Researcher: The starting design is an antibody Fv against a bacterial acyl carrier protein.

Target: MNDQQQRVFALIAEQLAVPEADISEGSRLVDDLGADSLDLVELTMALEEAFGLELSDDQADQLVTVGDVLSFLASAETTASH

Starting design: VH: QVQLQQSGPGLVKPSGTLSLTCAVSGASVSSGLLWSWVRQSPGRGLEWIGGIFLKGITNYSPSLKSRVTMSVDQPKNQFSLHLTSVTAADTAVYYCARFSHRSAYWGQGTLVTVSS VL: DIQLTQSPSSLSVSVGDRVTITCRASQAIGKKLAWYQQKPGKAPKLLLYAADRLESGVPSRFSGSGSGTDFTLTISSLQPEDFATYYCQHNSEYVFFGGGTKVEIK

Backbone model:
Amino acid sequence: MNDQQQRVFALIAEQLAVPEADISEGSRLVDDLGADSLDLVELTMALEEAFGLELSDDQADQLVTVGDVLSFLASAETTASH
Amino acid sequence: QVQLQQSGPGLVKPSGTLSLTCAVSGASVSSGLLWSWVRQSPGRGLEWIGGIFLKGITNYSPSLKSRVTMSVDQPKNQFSLHLTSVTAADTAVYYCARFSHRSAYWGQGTLVTVSS
Amino acid sequence: DIQLTQSPSSLSVSVGDRVTITCRASQAIGKKLAWYQQKPGKAPKLLLYAADRLESGVPSRFSGSGSGTDFTLTISSLQPEDFATYYCQHNSEYVFFGGGTKVEIK
Repeated sequence: MNDQQQRVFALIAEQLAVPEADISEGSRLVDDLGADSLDLVELTMALEEAFGLELSDDQADQLVTVGDVLSFLASAETTASH
Repeated sequence: QVQLQQSGPGLVKPSGTLSLTCAVSGASVSSGLLWSWVRQSPGRGLEWIGGIFLKGITNYSPSLKSRVTMSVDQPKNQFSLHLTSVTAADTAVYYCARFSHRSAYWGQGTLVTVSS
Repeated sequence: DIQLTQSPSSLSVSVGDRVTITCRASQAIGKKLAWYQQKPGKAPKLLLYAADRLESGVPSRFSGSGSGTDFTLTISSLQPEDFATYYCQHNSEYVFFGGGTKVEIK
């Protein structure tokens, strides 16, 4: 019961136009969910807006799975609480 | 809200260069989305001219590639079209646009007439 | 290189009619297809994206369907403001438009 995880799943489902039920932490954004380069840029922008953060190009490139997104946000939440 | 405002001359002489600029507000032109130019000849459909993708990769329509360049002015948050060696066949309404899979924003359109 | 073929090229219809416009892609594009409405003297307006998702503010009489190569835009009951030209679009790092479908009053 993690509200942030649910927000992330819903956001990815909306941005990639896939059913939320098809998403798991192991899902690869490109290989499993069908994201192309435009989707990845637009997803990065959506994450920055929804969670009030900024991703570098290197950080965005490291987001391969849905789990990578969750791990990044968990890490950013810890540092952003400053 | 993302807004695109076009500027540039509406009359160009044959063999000259068509130059248009798109000023962007509400978003950064350095985003990796697809910043495009599209034209529409009178009574005809939409023709994609080319675009800037991933903050610098330019892709042009094969039919126009030899005459087209596009550029970004990041400090001014603008992107531009240059089309060389124009003829009457280049007379059209020109639009700038930003595309993604979920959105499209269009400039207001500029009628460019190629005439002596 | 992807070709988008719209049909019909024009329709002559009356207010209240059900309108169906098709777009066929020369190769599979998943659901990465958009529909636009354009009125004379205006920029195109996004109606649907991802084949079947309605853009904000677009009336529910507009709907889309399809995946792969065959796509359909439907207007369930045409209104006076719906007389316009409709385009399908697919994009990646390149952009492809259909030839357009002019919907005009009978």

How does it sit?

Modeller: Across an acidic, largely helical surface. Numbering runs sequentially along each chain. Heavy Leu33 and Phe53 cover the target's hydrophobic Leu38, Val41 and Met45. Basic residues meet the surrounding acids: heavy Lys55 pairs with target Asp57, light Lys32 with Asp36 and Asp39, and heavy Arg102 and light Arg53 with Glu14. Every structure and binding outcome here is computed, and none is measured.

Researcher: One trial puts aspartate in place of heavy Leu34, which grazes target Leu38, and arginine in place of heavy His101, which hydrogen-bonds to target Asp36 and touches Leu38 and Asp39. What is the net effect?

Modeller: A predicted loss in binding, with no reliable placement on the target. Aspartate may be unwelcome near an acidic surface, or arginine may fit poorly; the pair cannot be separated.

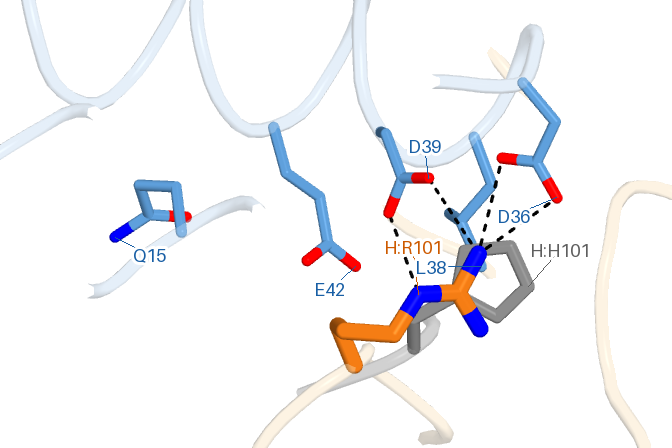
Arginine in place of heavy His101 near target Asp36, Leu38, Asp39 and Glu42, with the old side chain gray, the new orange and target residues blue. The close-ups each come from a single predicted structure, whose polar contacts are dashed; only those that persist from model to model count as bonds in the text.

Researcher: Does glutamine in place of light Glu55, which has no consistent target contact, enhance binding?

Modeller: No, predicted binding falls sharply and the pose becomes uncertain. Removing a negative charge might seem suitable for an acidic target, and the contacts don't explain the loss.

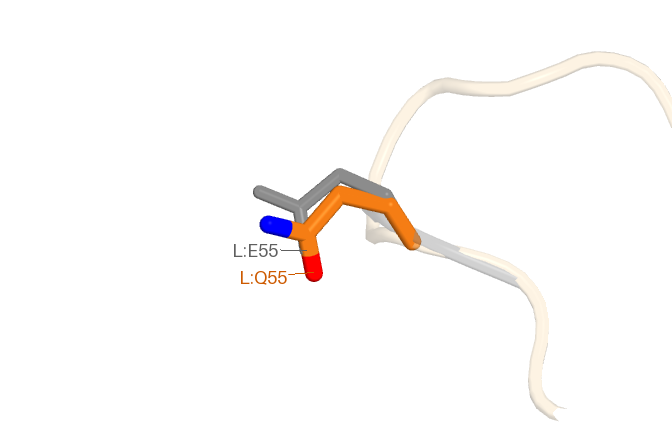
Glutamine in place of light Glu55, laid onto the earlier pose.

Researcher: Heavy Lys55, in CDR-H2, forms a salt bridge with target Asp57. Is arginine in its place a gain-of-binding edit?

Modeller: Yes, it is predicted to gain binding, and it is carried forward. Arginine bridges both Asp57 and Asp61, probably because its broad guanidinium group can span acids on neighbouring helical turns.

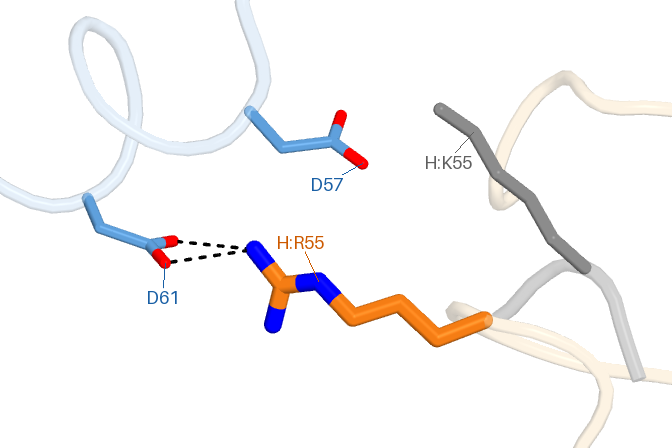
Arginine in place of heavy Lys55, with target Asp57 and Asp61.

Researcher: Take lysine in place of heavy His101, which meets target Asp36, Leu38, Asp39 and Glu42, with valine in place of light Asn91, which skims Leu38. What is the net effect?

Modeller: A computed gain, so both join the best design so far. Lysine forms salt bridges with target Asp36 and Asp39, lies against Leu38 and Glu42, and keeps a backbone hydrogen bond to Glu42. Valine settles against Leu38. Elsewhere, heavy Leu54 reaches target Val41 and heavy Arg102 leaves Glu42. A full positive charge between acids and a nonpolar group beside leucine both make sense, but neither can take sole credit.

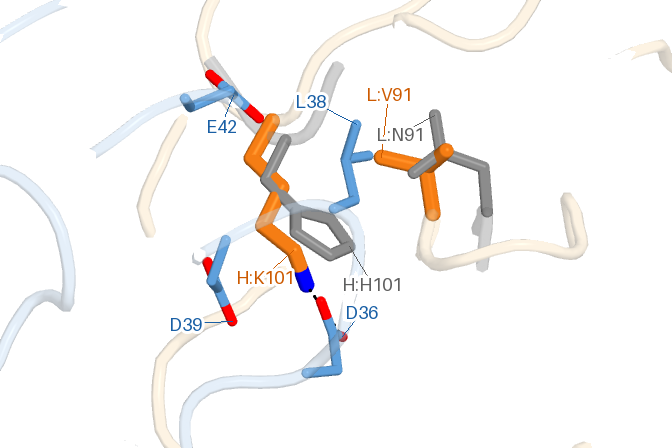
Lysine in place of heavy His101 and valine in place of light Asn91, with target Asp36, Leu38, Asp39 and Glu42.

Researcher: Heavy Trp35 makes no lasting target contact. Does phenylalanine in its place enhance binding?

Modeller: Yes, modelled binding improves, and the edit is kept. Phenylalanine makes no lasting contact either, so any benefit is presumably indirect, perhaps through packing beneath CDR-H1.

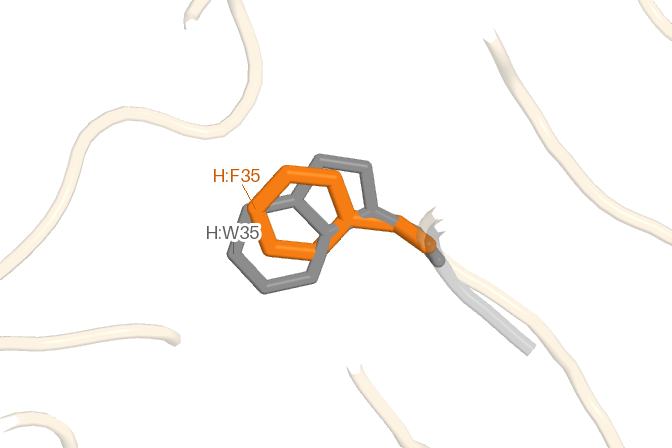
Phenylalanine in place of heavy Trp35.

Researcher: Heavy Gly32 brushes target Val41. Should tyrosine in its place count as a gain?

Modeller: No, it is predicted to lose binding. The ring finds no stable partner, and heavy Ser100 loses contact with target Glu42. The loop may need glycine's small size or flexibility.

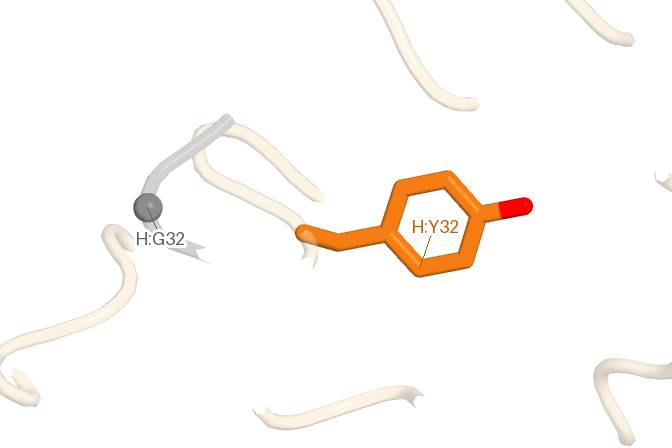
Tyrosine in place of heavy Gly32, with the old binder laid onto the new pose.

Researcher: What is the net effect of methionine in place of heavy Ser31, which lightly touches target Val41 and Met45?

Modeller: A predicted loss. Methionine only grazes Val41, so the longer hydrophobic side chain apparently adds bulk without useful packing.

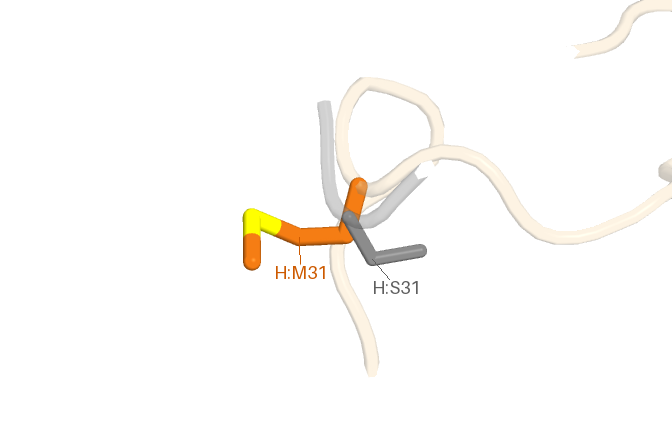
Methionine in place of heavy Ser31.

Researcher: Light Ser92, in CDR-L3, rests against target Asp36. Does glycine in its place enhance binding?

Modeller: No, computed binding weakens. Glycine makes only faint contact with Asp36 and Leu38, although light Glu93 now meets target Ser37. Removing the side chain probably loosens the fit at Asp36.

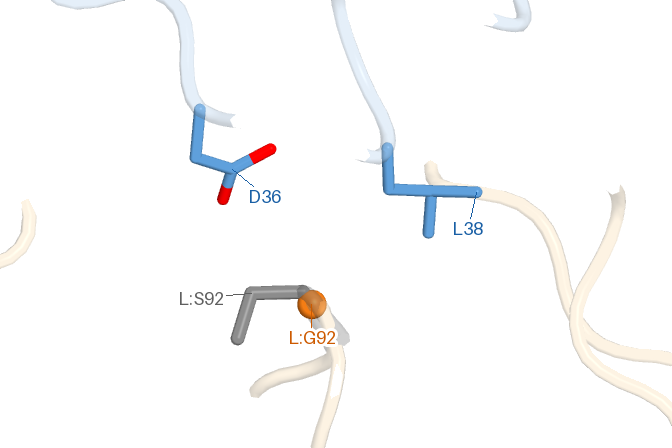
Glycine in place of light Ser92, with target Asp36 and Leu38.

Researcher: Heavy Lys101 bridges target Asp36 and Asp39 while lying along Leu38 and Glu42. Is arginine in its place a gain?

Modeller: No, the predicted loss is large. Both salt bridges survive, but packing against Leu38 and Glu42 goes. Neighbours shift too: heavy Phe53 leaves target Val41, while heavy Leu33 reaches it. Charge alone seems insufficient here, and lysine's slimmer tip probably fits better.

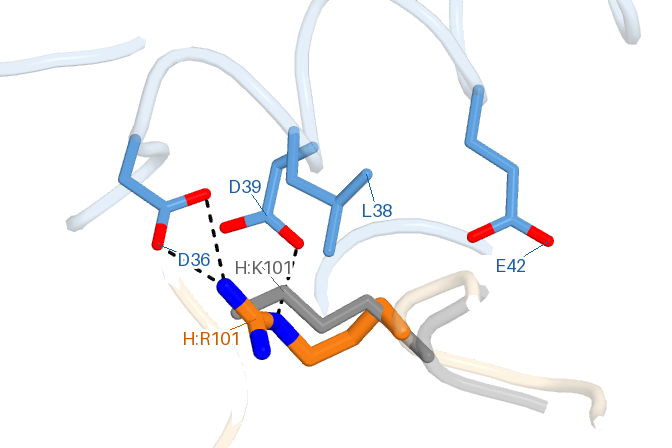
Arginine in place of heavy Lys101, with target Asp36, Leu38, Asp39 and Glu42.

Researcher: Consider leucine in place of heavy Phe53, which covers target Ser37, Leu38 and Val41, with tyrosine in place of light Glu93, which just reaches Ser37. What is the net effect?

Modeller: A large predicted loss, with no dependable pose. Leucine may cover the hydrophobic patch less well than a flat ring, or tyrosine may crowd Ser37. Either edit could be responsible.

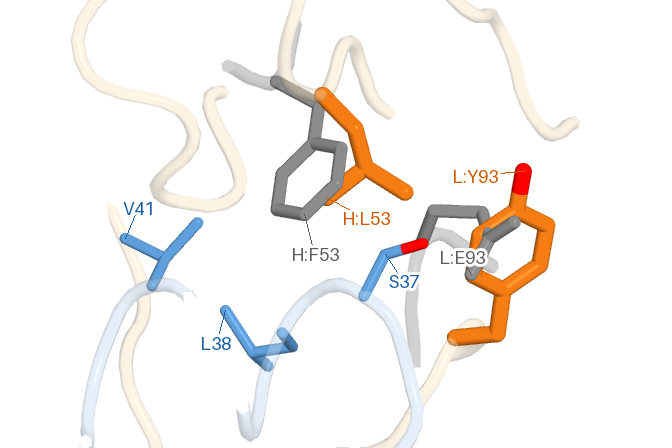
Leucine in place of heavy Phe53 and tyrosine in place of light Glu93, with target Ser37, Leu38 and Val41.

Researcher: Heavy Ser100, in CDR-H3, sits against target Glu42. Does tyrosine in its place enhance binding?

Modeller: No, modelled binding drops steeply, and the antibody has no convincing position on the target. There is probably too little room for a ring against that helix.

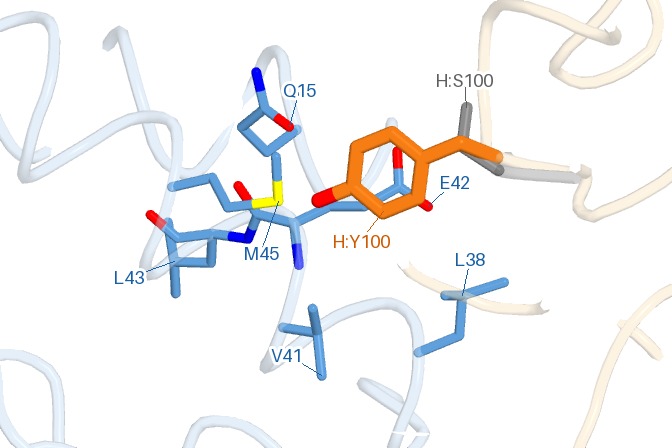
Tyrosine in place of heavy Ser100, laid onto the earlier pose near target Leu38, Val41, Glu42 and Met45.

Researcher: Heavy Arg102 now hydrogen-bonds to the backbone of target Glu14. Is tyrosine in its place a gain?

Modeller: No, it is expected to lose binding. Tyrosine leans on target Glu42 instead, which apparently cannot make up for losing the hydrogen bond and a positive charge near acids.

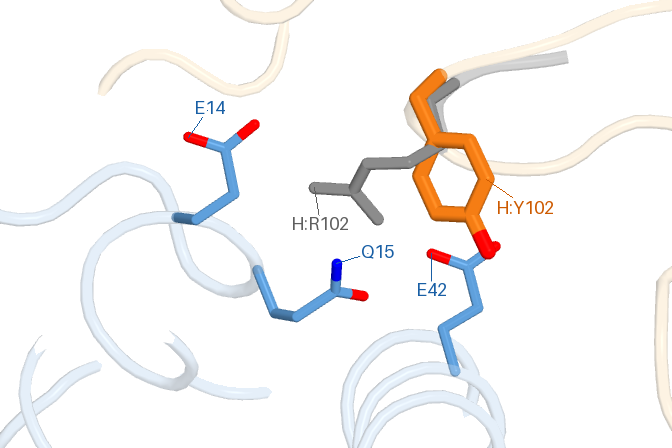
Tyrosine in place of heavy Arg102, with target Glu14, Gln15 and Glu42.

Researcher: What is the net effect of glycine in place of heavy Ser31, at the fringe of target Val41 and Met45?

Modeller: Essentially none is predicted, so serine stays. Glycine retains a faint touch on Met45. Taken with the methionine result, this suggests the position contributes little but prefers something small.

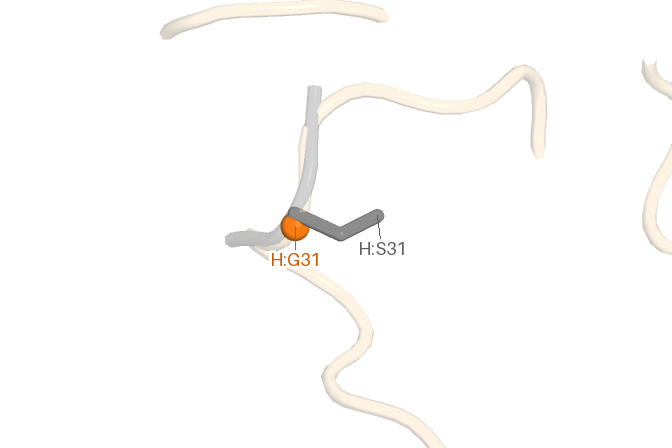
Glycine in place of heavy Ser31.

Researcher: Does binding improve with glycine in place of heavy Ser100, beside target Glu42, plus arginine in place of heavy Lys101, the partner of Asp36 and Asp39?

Modeller: No, computed binding is much weaker. Glycine only skims target Leu38 and Glu42. Arginine keeps the salt bridges and touches Leu38, but heavy Phe53 again leaves Val41, and heavy Arg102 loses its bond to Glu14. Arginine alone already does badly, so glycine offers no rescue, and its own effect is unclear.

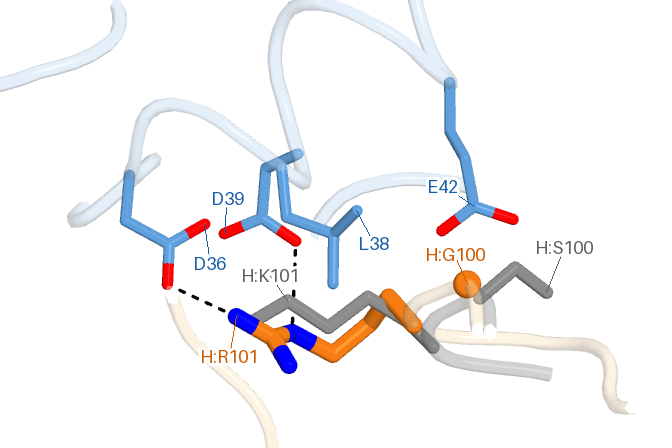
Glycine in place of heavy Ser100 and arginine in place of heavy Lys101, with target Asp36, Leu38, Asp39 and Glu42.

Researcher: Is aspartate in place of heavy Lys101, which pairs with target Asp36 and Asp39, a gain?

Modeller: No, it loses heavily in the predictions. A negative charge now sits close to both acids, so repulsion probably replaces attraction. Heavy Phe53 and Leu54 also lose contact with target Val41.

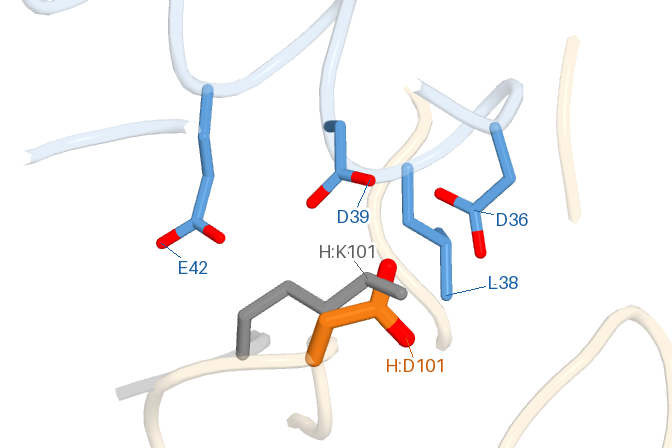
Aspartate in place of heavy Lys101, with target Asp36, Leu38, Asp39 and Glu42.

Researcher: Which design is best overall?

Modeller: The one carrying heavy Phe35, Arg55 and Lys101 with light Val91. It is predicted to bind far better than the start, with a confidently modelled interface.

Final design: VH: QVQLQQSGPGLVKPSGTLSLTCAVSGASVSSGLLFSWVRQSPGRGLEWIGGIFLRGITNYSPSLKSRVTMSVDQPKNQFSLHLTSVTAADTAVYYCARFSKRSAYWGQGTLVTVSS VL: DIQLTQSPSSLSVSVGDRVTITCRASQAIGKKLAWYQQKPGKAPKLLLYAADRLESGVPSRFSGSGSGTDFTLTISSLQPEDFATYYCQHVSEYVFFGGGTKVEIK

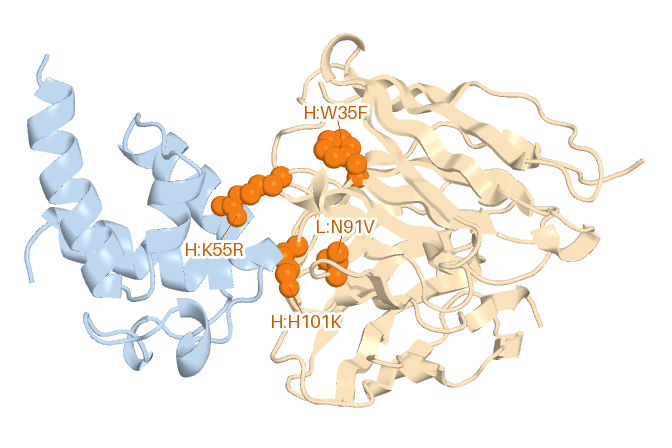
The final complex, with the target pale blue, the binder pale orange and the changed side chains as orange spheres.

Researcher: What does this target want from a binder?

Modeller: The predictions favor hydrophobic cover bordered by well-fitted positive charges. Heavy Leu33, Phe53 and Leu54 and light Val91 cover target Leu38, Val41 and Met45, though their individual contributions are not isolated. Target Asp36 and Asp39 are best met by lysine at heavy 101, alongside light Lys32. Target Asp57 and Asp61 suit arginine at heavy 55, while heavy Arg102 and light Arg53 hold Glu14.

They also favor small residues at heavy 31, 32 and 100, serine at light 92 and, away from the contacts, phenylalanine at heavy 35 and glutamate at light 55. Avoid bulk at the small positions, tyrosine at heavy 102, and either aspartate or arginine at heavy 101, where both charge and shape appear to matter.